Student: The target is a Crp/Fnr family transcriptional regulator from Acidithiobacillus: MERLRRTEIFSVWSDEDLSHLFKGARVLEMSVGQILFLEGDAATAFYFLLDGQVKLVTSAADGHEKIVDILQGGDLFAEAVAFLGYRYPVQAIAAMPSRVLEIPLTIFLVTLQQHQELMLQMLGRLSLRLRHLIMELRHLTVESADQRVVGYLLELCPSGNSPVSLLLPAKKAMIAARLGLTPETFSRVLKRLREEHLITVEKLKIYIHRPSALRQWAKEDR

The starting minibinder has 66 residues: RREEIFRVFARMMEILAELQGLAAALDRQEETGDDSAEATRNRERVRALREEYRRLRREVDRRRRQ

The two are predicted to dock like this:
Amino acid sequence: MERLRRTEIFSVWSDEDLSHLFKGARVLEMSVGQILFLEGDAATAFYFLLDGQVKLVTSAADGHEKIVDILQGGDLFAEAVAFLGYRYPVQAIAAMPSRVLEIPLTIFLVTLQQHQELMLQMLGRLSLRLRHLIMELRHLTVESADQRVVGYLLELCPSGNSPVSLLLPAKKAMIAARLGLTPETFSRVLKRLREEHLITVEKLKIYIHRPSALRQWAKEDR
Amino acid sequence: RREEIFRVFARMMEILAELQGLAAALDRQEETGDDSAEATRNRERVRALREEYRRLRREVDRRRRQ
């Protein structure tokens, strides 16, 4: 139970919720070379590798086997494909004697339907992880300084068009570094936003007058 | 609807996995100075996924208010 809770998808699940899920799940024991699922099969379950090693493979254009991934104990796999109703894009083969927990999608969905608050909590955690990764990637994409700063501010806002006040979570120099900007460039963008009457700045407090206008301003070429 | 919420969750999981892979690829490309068409496609893919994430986040926020 605790091992499964270490995954993103089950991190907020209670012991009771996990116990309910386990009543519908089963442990599969696999010998070396045994196939768990074939490329093209309907994805009606996803899996958690308890111990051992599983390789994910596909056929390359030249007919050779191409290893896409090698999984270790503690890895969850095939979950996104099952959720989206896709077919498995790869074959799963035990690379050593392994134990795998098979989680039928139907049992997972029934558990979630009984606990709407659990799904919202899971969405909240996943959304935070995505926000942090997207912020870390901004310096690796071709974005203007304006787009980086505005994007950062909007990520801190609740959704909507209502005026919002936010407190910067760190000093401006640290925020600039996260965005791949010098502190001078960060301050210059804030100054432009202030001059355009899109924000008001008081030390670490930022008042965003119209979030939609701020978003539109960032899309303009300058 | 609960079905739409599941679709949003599953799609966010997929975006997370793809961004993690793209982050690793882009880090290697930056360290080696790789300016190839693949590096350009990876950067464009990150931008596309970011836009999709923003749409999904609006959907999550709307449902949390209800």
């Amino acid at each position: 139970m605790e091992r499964l809770r270490r995954t993103e998808i089950f991190s907020v699940w209670s012991d009771e919720d996990l116990s309910h899920l386990f009543k519908g799940a089963r442990v599969l024991e696999m010998s070396v070379g045994q196939i768990l699922f074939l490329e093209g099969d309907a994805a009606t379950a996803f899996y958690f590798l308890l111990d051992g090693q599983v390789k994910l493979v596909t056929s390359a254009a030249d007919g050779h086997e191409k290893i896409v991934d090698i999984l270790q104990g503690g890895d969850l796999f095939a979950e996104a494909v099952a959720f989206l109703g896709y077919r498995y894009p790869v074959q799963a083969i035990a690379a050593m004697p392994s134990r795998v927990l098979e989680i039928p999608l139907t049992i997972f969905l029934v558990t979630l339907q009984q606990h709407q608050e659990l799904m919202l909590q899971m969405l909240g955690r996943l959304s935070l992880r995505l926000r942090h990764l997207i912020m870390e990637l901004r310096h690796l994409t071709v974005e203007s300084a304006d787009q980086r700063v505005v994007g950062y501010l909007l990520e801190l806002c609740p959704s909507g068009n209502s005026p919002v006040s936010l407190l910067l979570p760190a000093k401006k120099a640290m925020i600039a570094a996260r965005l791949g900007l010098t502190p001078e460039t960060f301050s210059r963008v804030l100054k432009r936003l202030r001059e355009e009457h899109l924000i008001t700045v008081e030390k670490l407090k930022i008042y965003i007058h119209r979030p939609s206008a701020l978003r539109q301003w960032a899309k303009e070429d300058r | 609807r609960r079905e739409e919420i599941f679709r949003v969750f599953a799609r966010m999981m997929e975006i997370l996995a793809e961004l993690q892979g793209l982050a690793a690829a882009l880090d290697r490309q930056e360290e080696t100075g790789d300016d190839s068409a693949e590096a350009t496609r990876n950067r464009e893919r990150v931008r596309a996924l970011r836009e999709e994430y923003r749409r999904l986040r609006r959907e999550v926020d709307r449902r949390r208010r209800q």

Where do they meet?

Tutor: The binder's two helices lie along a largely helical surface, running from target Phe83 and Met119 past Leu130 to Thr141. All structures and outcomes here are a model's predictions, plausible but untested by experiment.

Student: In the binder, Arg2 touches target Gln113, while Arg54 pairs with target Glu155 near Arg138. Is R2W+R54K predicted to strengthen or weaken binding?

Tutor: To strengthen it, so this mutant becomes the template, the design that later substitutions build on. Trp2 lies against target Leu109, Leu112, Gln113 and Met119, while Lys54 has no steady partner. Added hydrophobic burial probably helps, though the substitutions aren't tested separately.

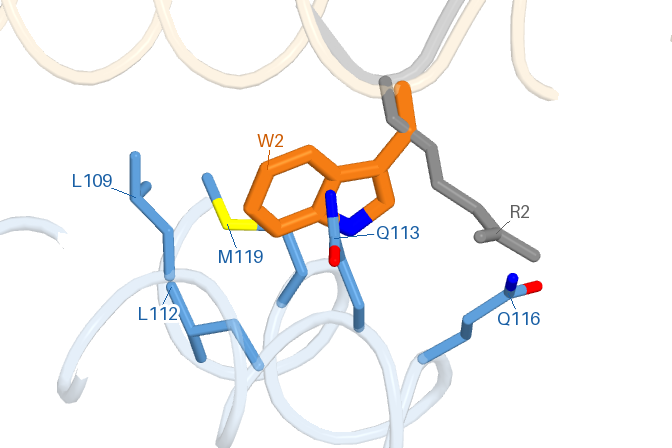
R2W beside target Leu109, Leu112, Gln113 and Met119, with the old side chain gray, the new orange and target residues blue. The close-ups each come from a single predicted structure, whose polar contacts are dashed; some don't hold up in repeat predictions, and the text doesn't count them.

Student: Binder Leu16, Leu19 and Ala23 together cover target Leu130, Leu133, Ile134 and Leu137. Does L16W+L19Y+A23F weaken or strengthen the association?

Tutor: It greatly weakens the predicted association, leaving no reliable pose. The rings may be too bulky for these closely packed helices.

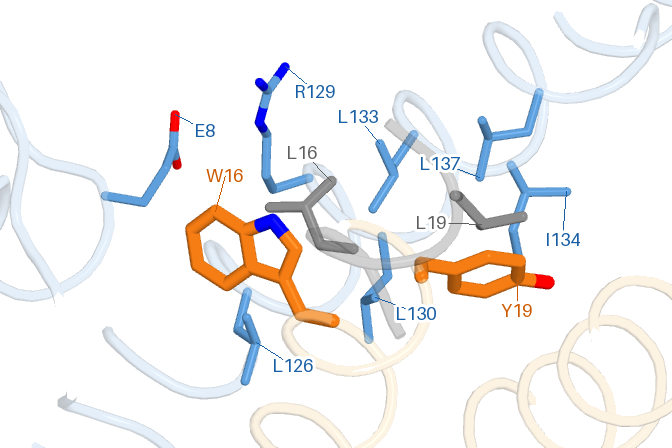
L16W and L19Y near target Leu130, Leu133, Ile134 and Leu137.

Student: Binder Glu30 grazes target Leu140, while binder Arg43 and Tyr53 hydrogen-bond to the target backbone at Leu140 and Ser127, respectively. What is predicted for E30N+R43Y+Y53W?

Tutor: Decline. Tyr43 touches target Thr141 and Val142, and Trp53 still meets target Leu130, Arg131 and Ile134. Both hydrogen bonds disappear, however, which may explain the loss.

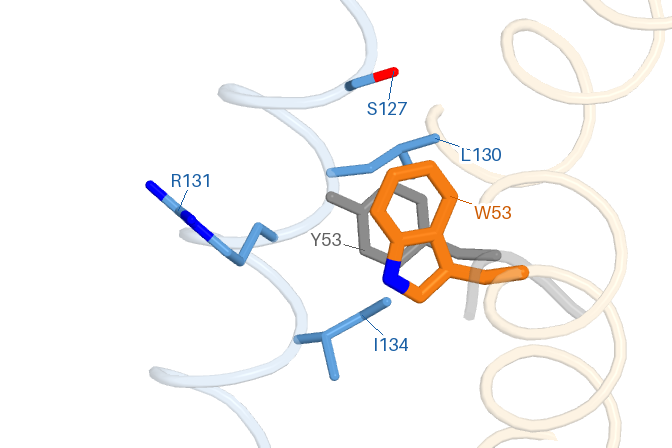
Y53W among target Ser127, Leu130, Arg131 and Ile134.

Student: Binder Glu14 rests on target Leu84, and Tyr53 bonds to target Ser127. Does E14F+Y53F hurt or help?

Tutor: It hurts predicted binding badly, and the binder's placement becomes uncertain. Phenylalanine lacks tyrosine's hydrogen-bonding hydroxyl, but the new ring at 14 could also be responsible.

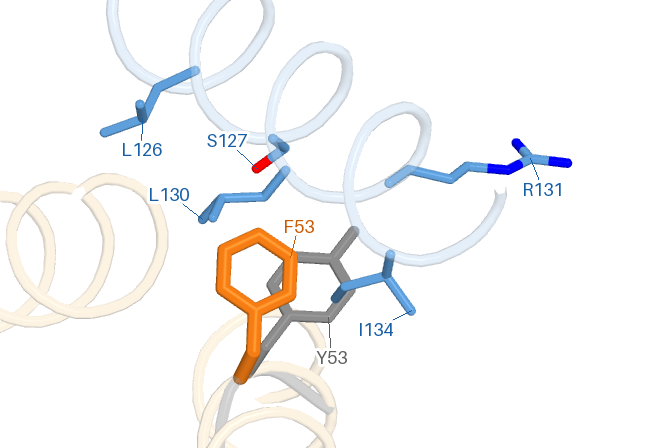
Y53F, laid onto the template's pose, near target Ser127, Leu130 and Arg131.

Student: Binder Ala10 touches target Phe83 and Leu84, Met12 meets target Leu126 and Leu130, and Arg47 grazes target Thr141 and Glu143. Is A10V+M12H+R47Y expected to strengthen or weaken binding?

Tutor: To weaken it. Val10 keeps the same partners, Tyr47 has no steady one, and His12 hydrogen-bonds to target Ser127. That bond may not repay placing a polar ring among leucines.

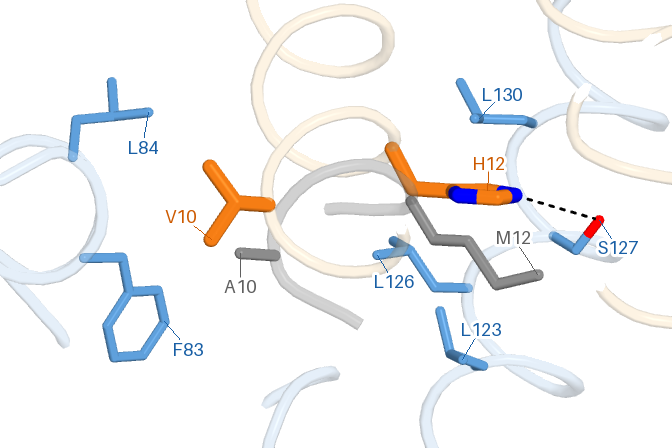
M12H and A10V with target Phe83, Leu84, Leu126, Ser127 and Leu130.

Student: Binder Asp27 brushes target Leu140, and Arg50 lies against target Ile134. Does D27F+R50F weaken or strengthen the association?

Tutor: It weakens it in the model. Phe27 remains peripheral, and Phe50 adds contact with target Leu137, so the contacts don't explain the decline.

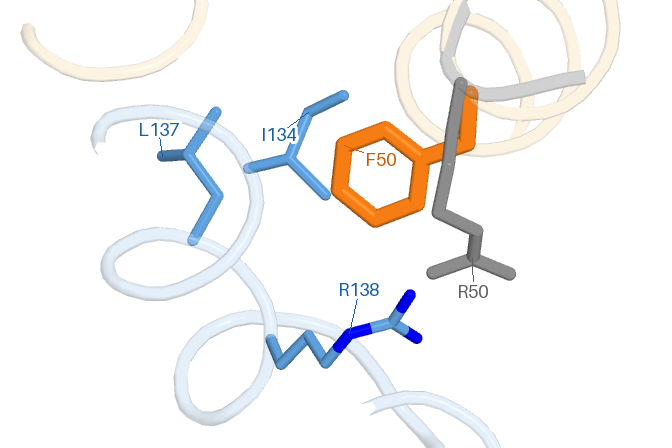
R50F near target Ile134, Leu137 and Arg138, with the old binder laid onto the new pose.

Student: Binder Phe6, Phe9 and Met13 cover a patch including target Phe83, Met119 and Leu126. A verdict on F6V+F9Y+M13F?

Tutor: Decline, predicted to be large, with no dependable pose. Shrinking one side chain, adding a hydroxyl to another and stiffening the third plausibly spoils the hydrophobic fit.

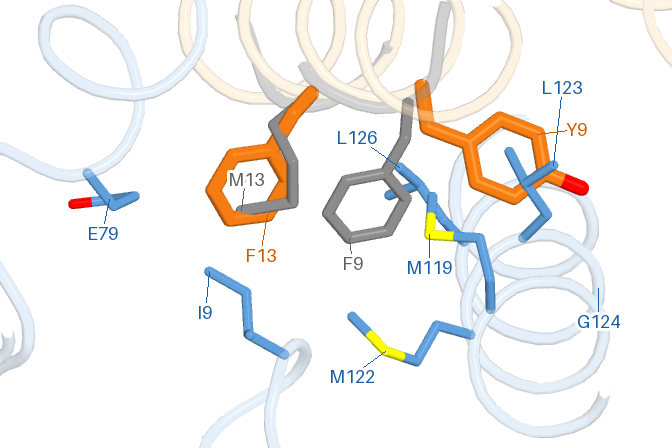
F9Y and M13F, laid onto the template's pose, near target Met119, Met122 and Leu126.

Student: Binder Phe6 reaches target Phe83, Phe108, Leu109, Leu112 and Met119, while Glu14 meets target Leu84. Does F6A+E14D hurt or help?

Tutor: It is predicted to hurt. Ala6 only grazes target Met119, and Asp14 hardly reaches target Leu84, suggesting that the shorter side chains give up useful packing.

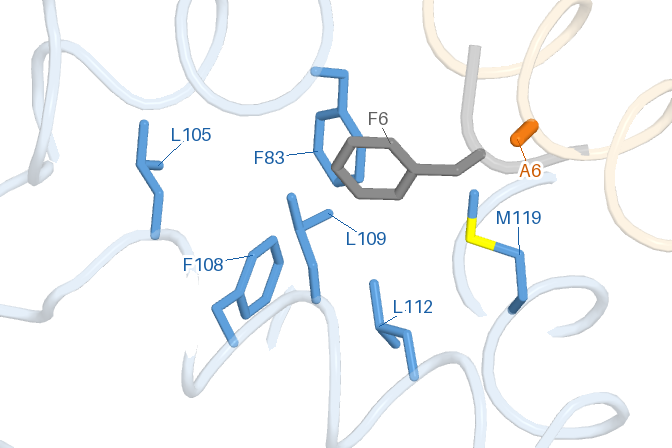
F6A beside target Phe83, Phe108, Leu109, Leu112 and Met119.

Student: Binder Phe9 nestles among target Phe83, Met119, Met122, Leu123 and Leu126, and Leu19 against target Leu133, Ile134 and Leu137. Should F9V+L19W strengthen or weaken binding?

Tutor: The prediction is much weaker binding, without a trustworthy pose. Valine may underfill one site while tryptophan crowds the other.

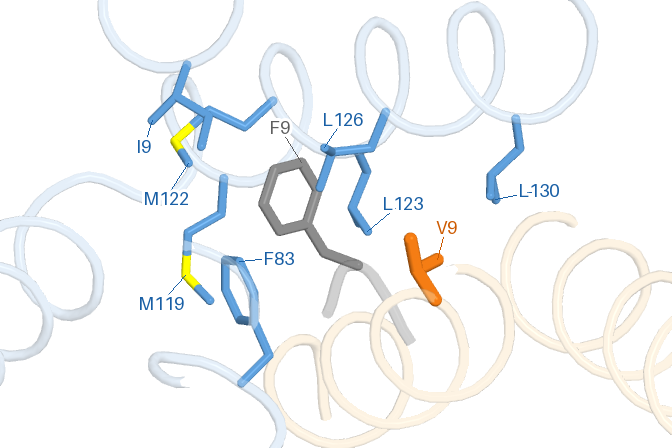
F9V with target Phe83, Met119, Met122, Leu123 and Leu126.

Student: Binder Arg47 skims target Thr141 and Glu143, while binder Lys54 and Arg63 lack steady partners. Does R47E+K54E+R63L weaken or strengthen the association?

Tutor: It greatly strengthens the predicted association, and this mutant becomes the template. Neither glutamate makes steady contact, and Leu63 just brushes target Leu120, so their contacts explain little. Reduced positive charge may suit a target helix bearing Arg131 and Arg138.

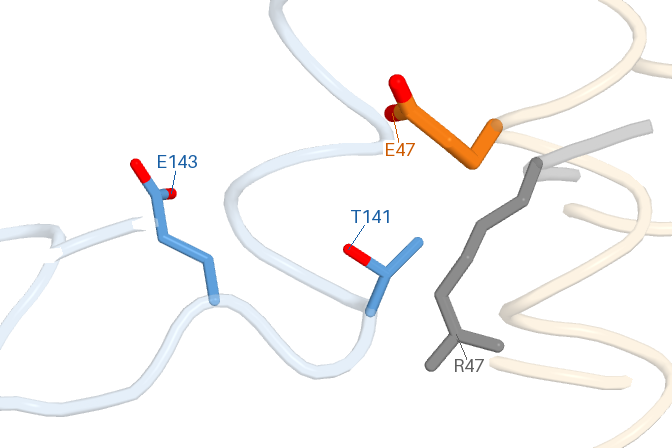
R47E near target Thr141 and Glu143.

Student: Binder Ile5 touches target Met119 and Leu120, Val46 meets target Leu137 and Thr141, and Val60 meets target Leu123. A verdict on I5F+V46S+V60L?

Tutor: Decline, and a steep one in the model, which finds no convincing placement. Crowding at 5 and 60, or lost hydrophobic packing at 46, could contribute.

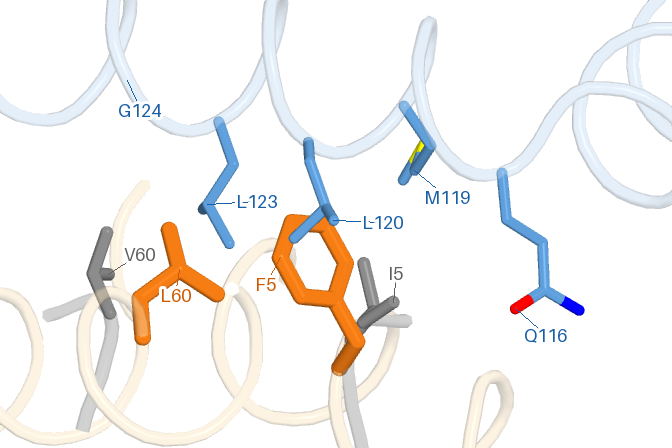
I5F and V60L, laid onto the template's pose, near target Met119, Leu120 and Leu123.

Student: Binder Glu14 contacts target Leu84, Arg43 contacts target Thr141 and Val142, and Leu63 brushes target Leu120. Does E14G+R43E+L63M hurt or help?

Tutor: Neither; predicted binding is about the same, and the template stays. Glu43 still touches target Thr141, while Gly14 and Met63 make only glancing contacts. These positions seem tolerant, although effects could cancel.

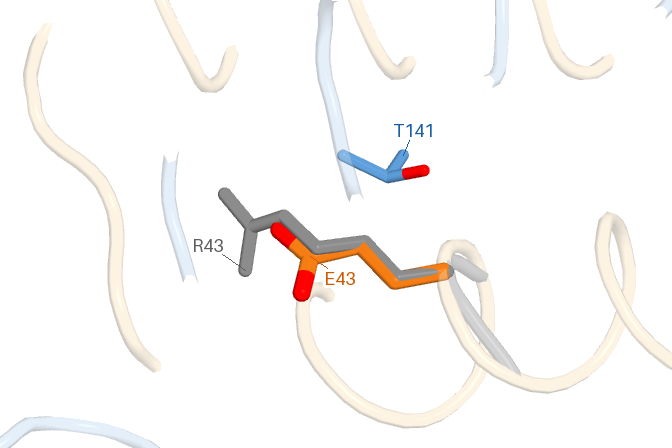
R43E beside target Thr141, with the old binder laid onto the new pose.

Student: Binder Glu30 skims target Leu140, and Arg43 rests on target Thr141 and Val142. Is E30P+R43K predicted to strengthen or weaken binding?

Tutor: Neither, so the template is kept. Pro30 has no steady contact, and Lys43 retains target Thr141. Binder Glu47 gains a salt bridge to target Arg138, without evident net benefit.

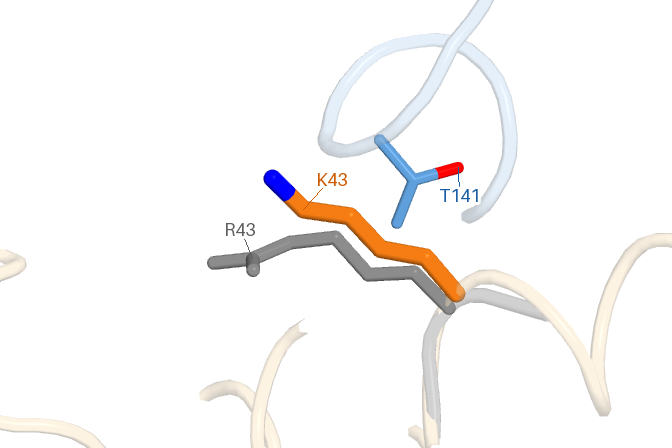
R43K beside target Thr141, with the old binder laid onto the new pose.

Student: Binder Trp2 covers target Leu112, Gln113, Gln116 and Met119, and Met12 touches target Leu126, Ser127 and Leu130. Does W2R+M12I weaken or strengthen the association?

Tutor: It sharply weakens the computed association. Arg2 makes only faint contacts, and both Ile12 and binder Tyr53 lose touch with target Ser127. Lost ring packing and the lost tyrosine hydrogen bond may both matter.

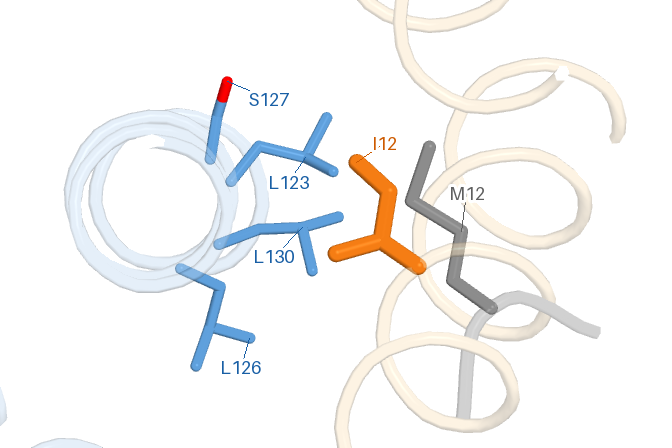
M12I among target Leu123, Leu126, Ser127 and Leu130.

Student: With binder Trp2 on that same patch and Ala10 against target Phe83, what is your word for W2E+A10R?

Tutor: Decline, the model predicts. Glu2 keeps only target Gln116. Arg10 hydrogen-bonds to the backbone of target Leu84, apparently too little to offset losing the tryptophan.

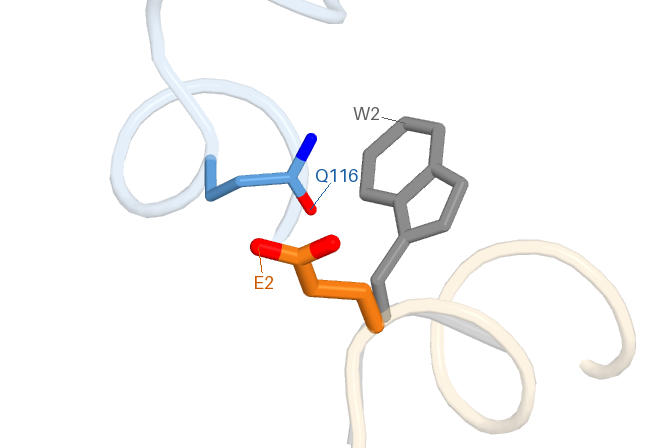
W2E near target Gln116, with the old binder laid onto the new pose.

Student: Binder Phe9 sits by target Met122 and its neighbors, Leu16 against target Arg129 and Leu130, and Val46 against target Leu137 and Thr141. Does F9A+L16S+V46Q hurt or help?

Tutor: It is expected to hurt severely, and no clear pose emerges. Small or polar replacements probably strip hydrophobic packing from both helices.

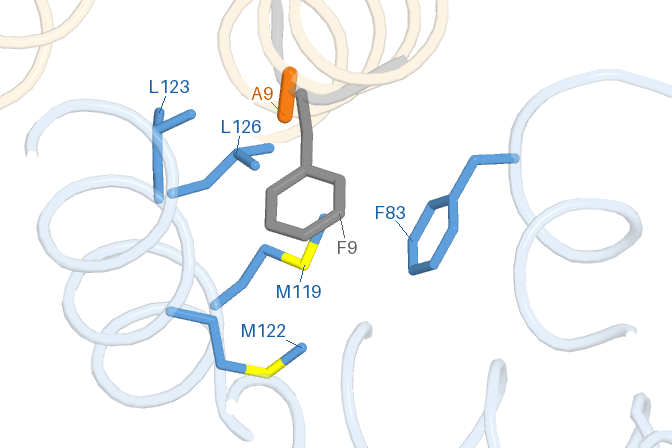
F9A, laid onto the template's pose, among target Phe83, Met119, Met122, Leu123 and Leu126.

Student: Which design comes out best overall?

Tutor: The one carrying R2W+R47E+R54E+R63L, predicted to bind far better than the start, with a confidently modelled interface: RWEEIFRVFARMMEILAELQGLAAALDRQEETGDDSAEATRNRERVEALREEYERLRREVDRLRRQ

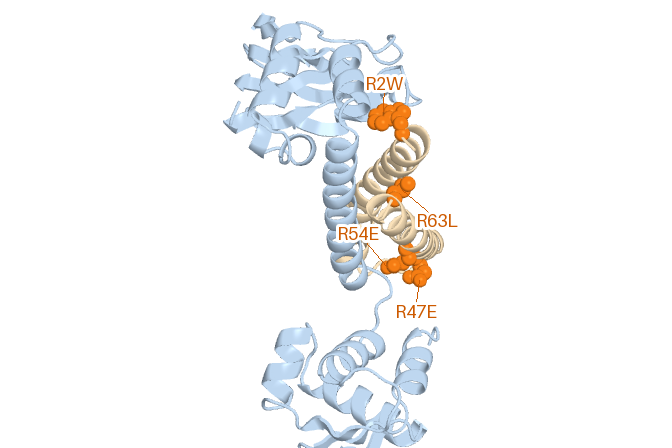
The final complex, with the target pale blue, the binder pale orange and side chains that differ from the start as orange spheres.

Student: What does this target want from a binder?

Tutor: The predictions favor a closely fitted hydrophobic stripe on the binder's first helix: aromatic Trp2, Phe6 and Phe9 around target Phe83 and Met119, with Ile5, Met12, Leu16, Leu19 and small Ala23 along the target helix. On the binder's second helix, they favor nonpolar Val46 and Val60, Tyr53 hydrogen-bonding to target Ser127, and less positive charge across 47, 54 and 63.

They disfavor crowding the stripe's aliphatic positions with rings, shrinking its aromatics or making it polar. Because every mutant combines substitutions, each position's own share remains an inference.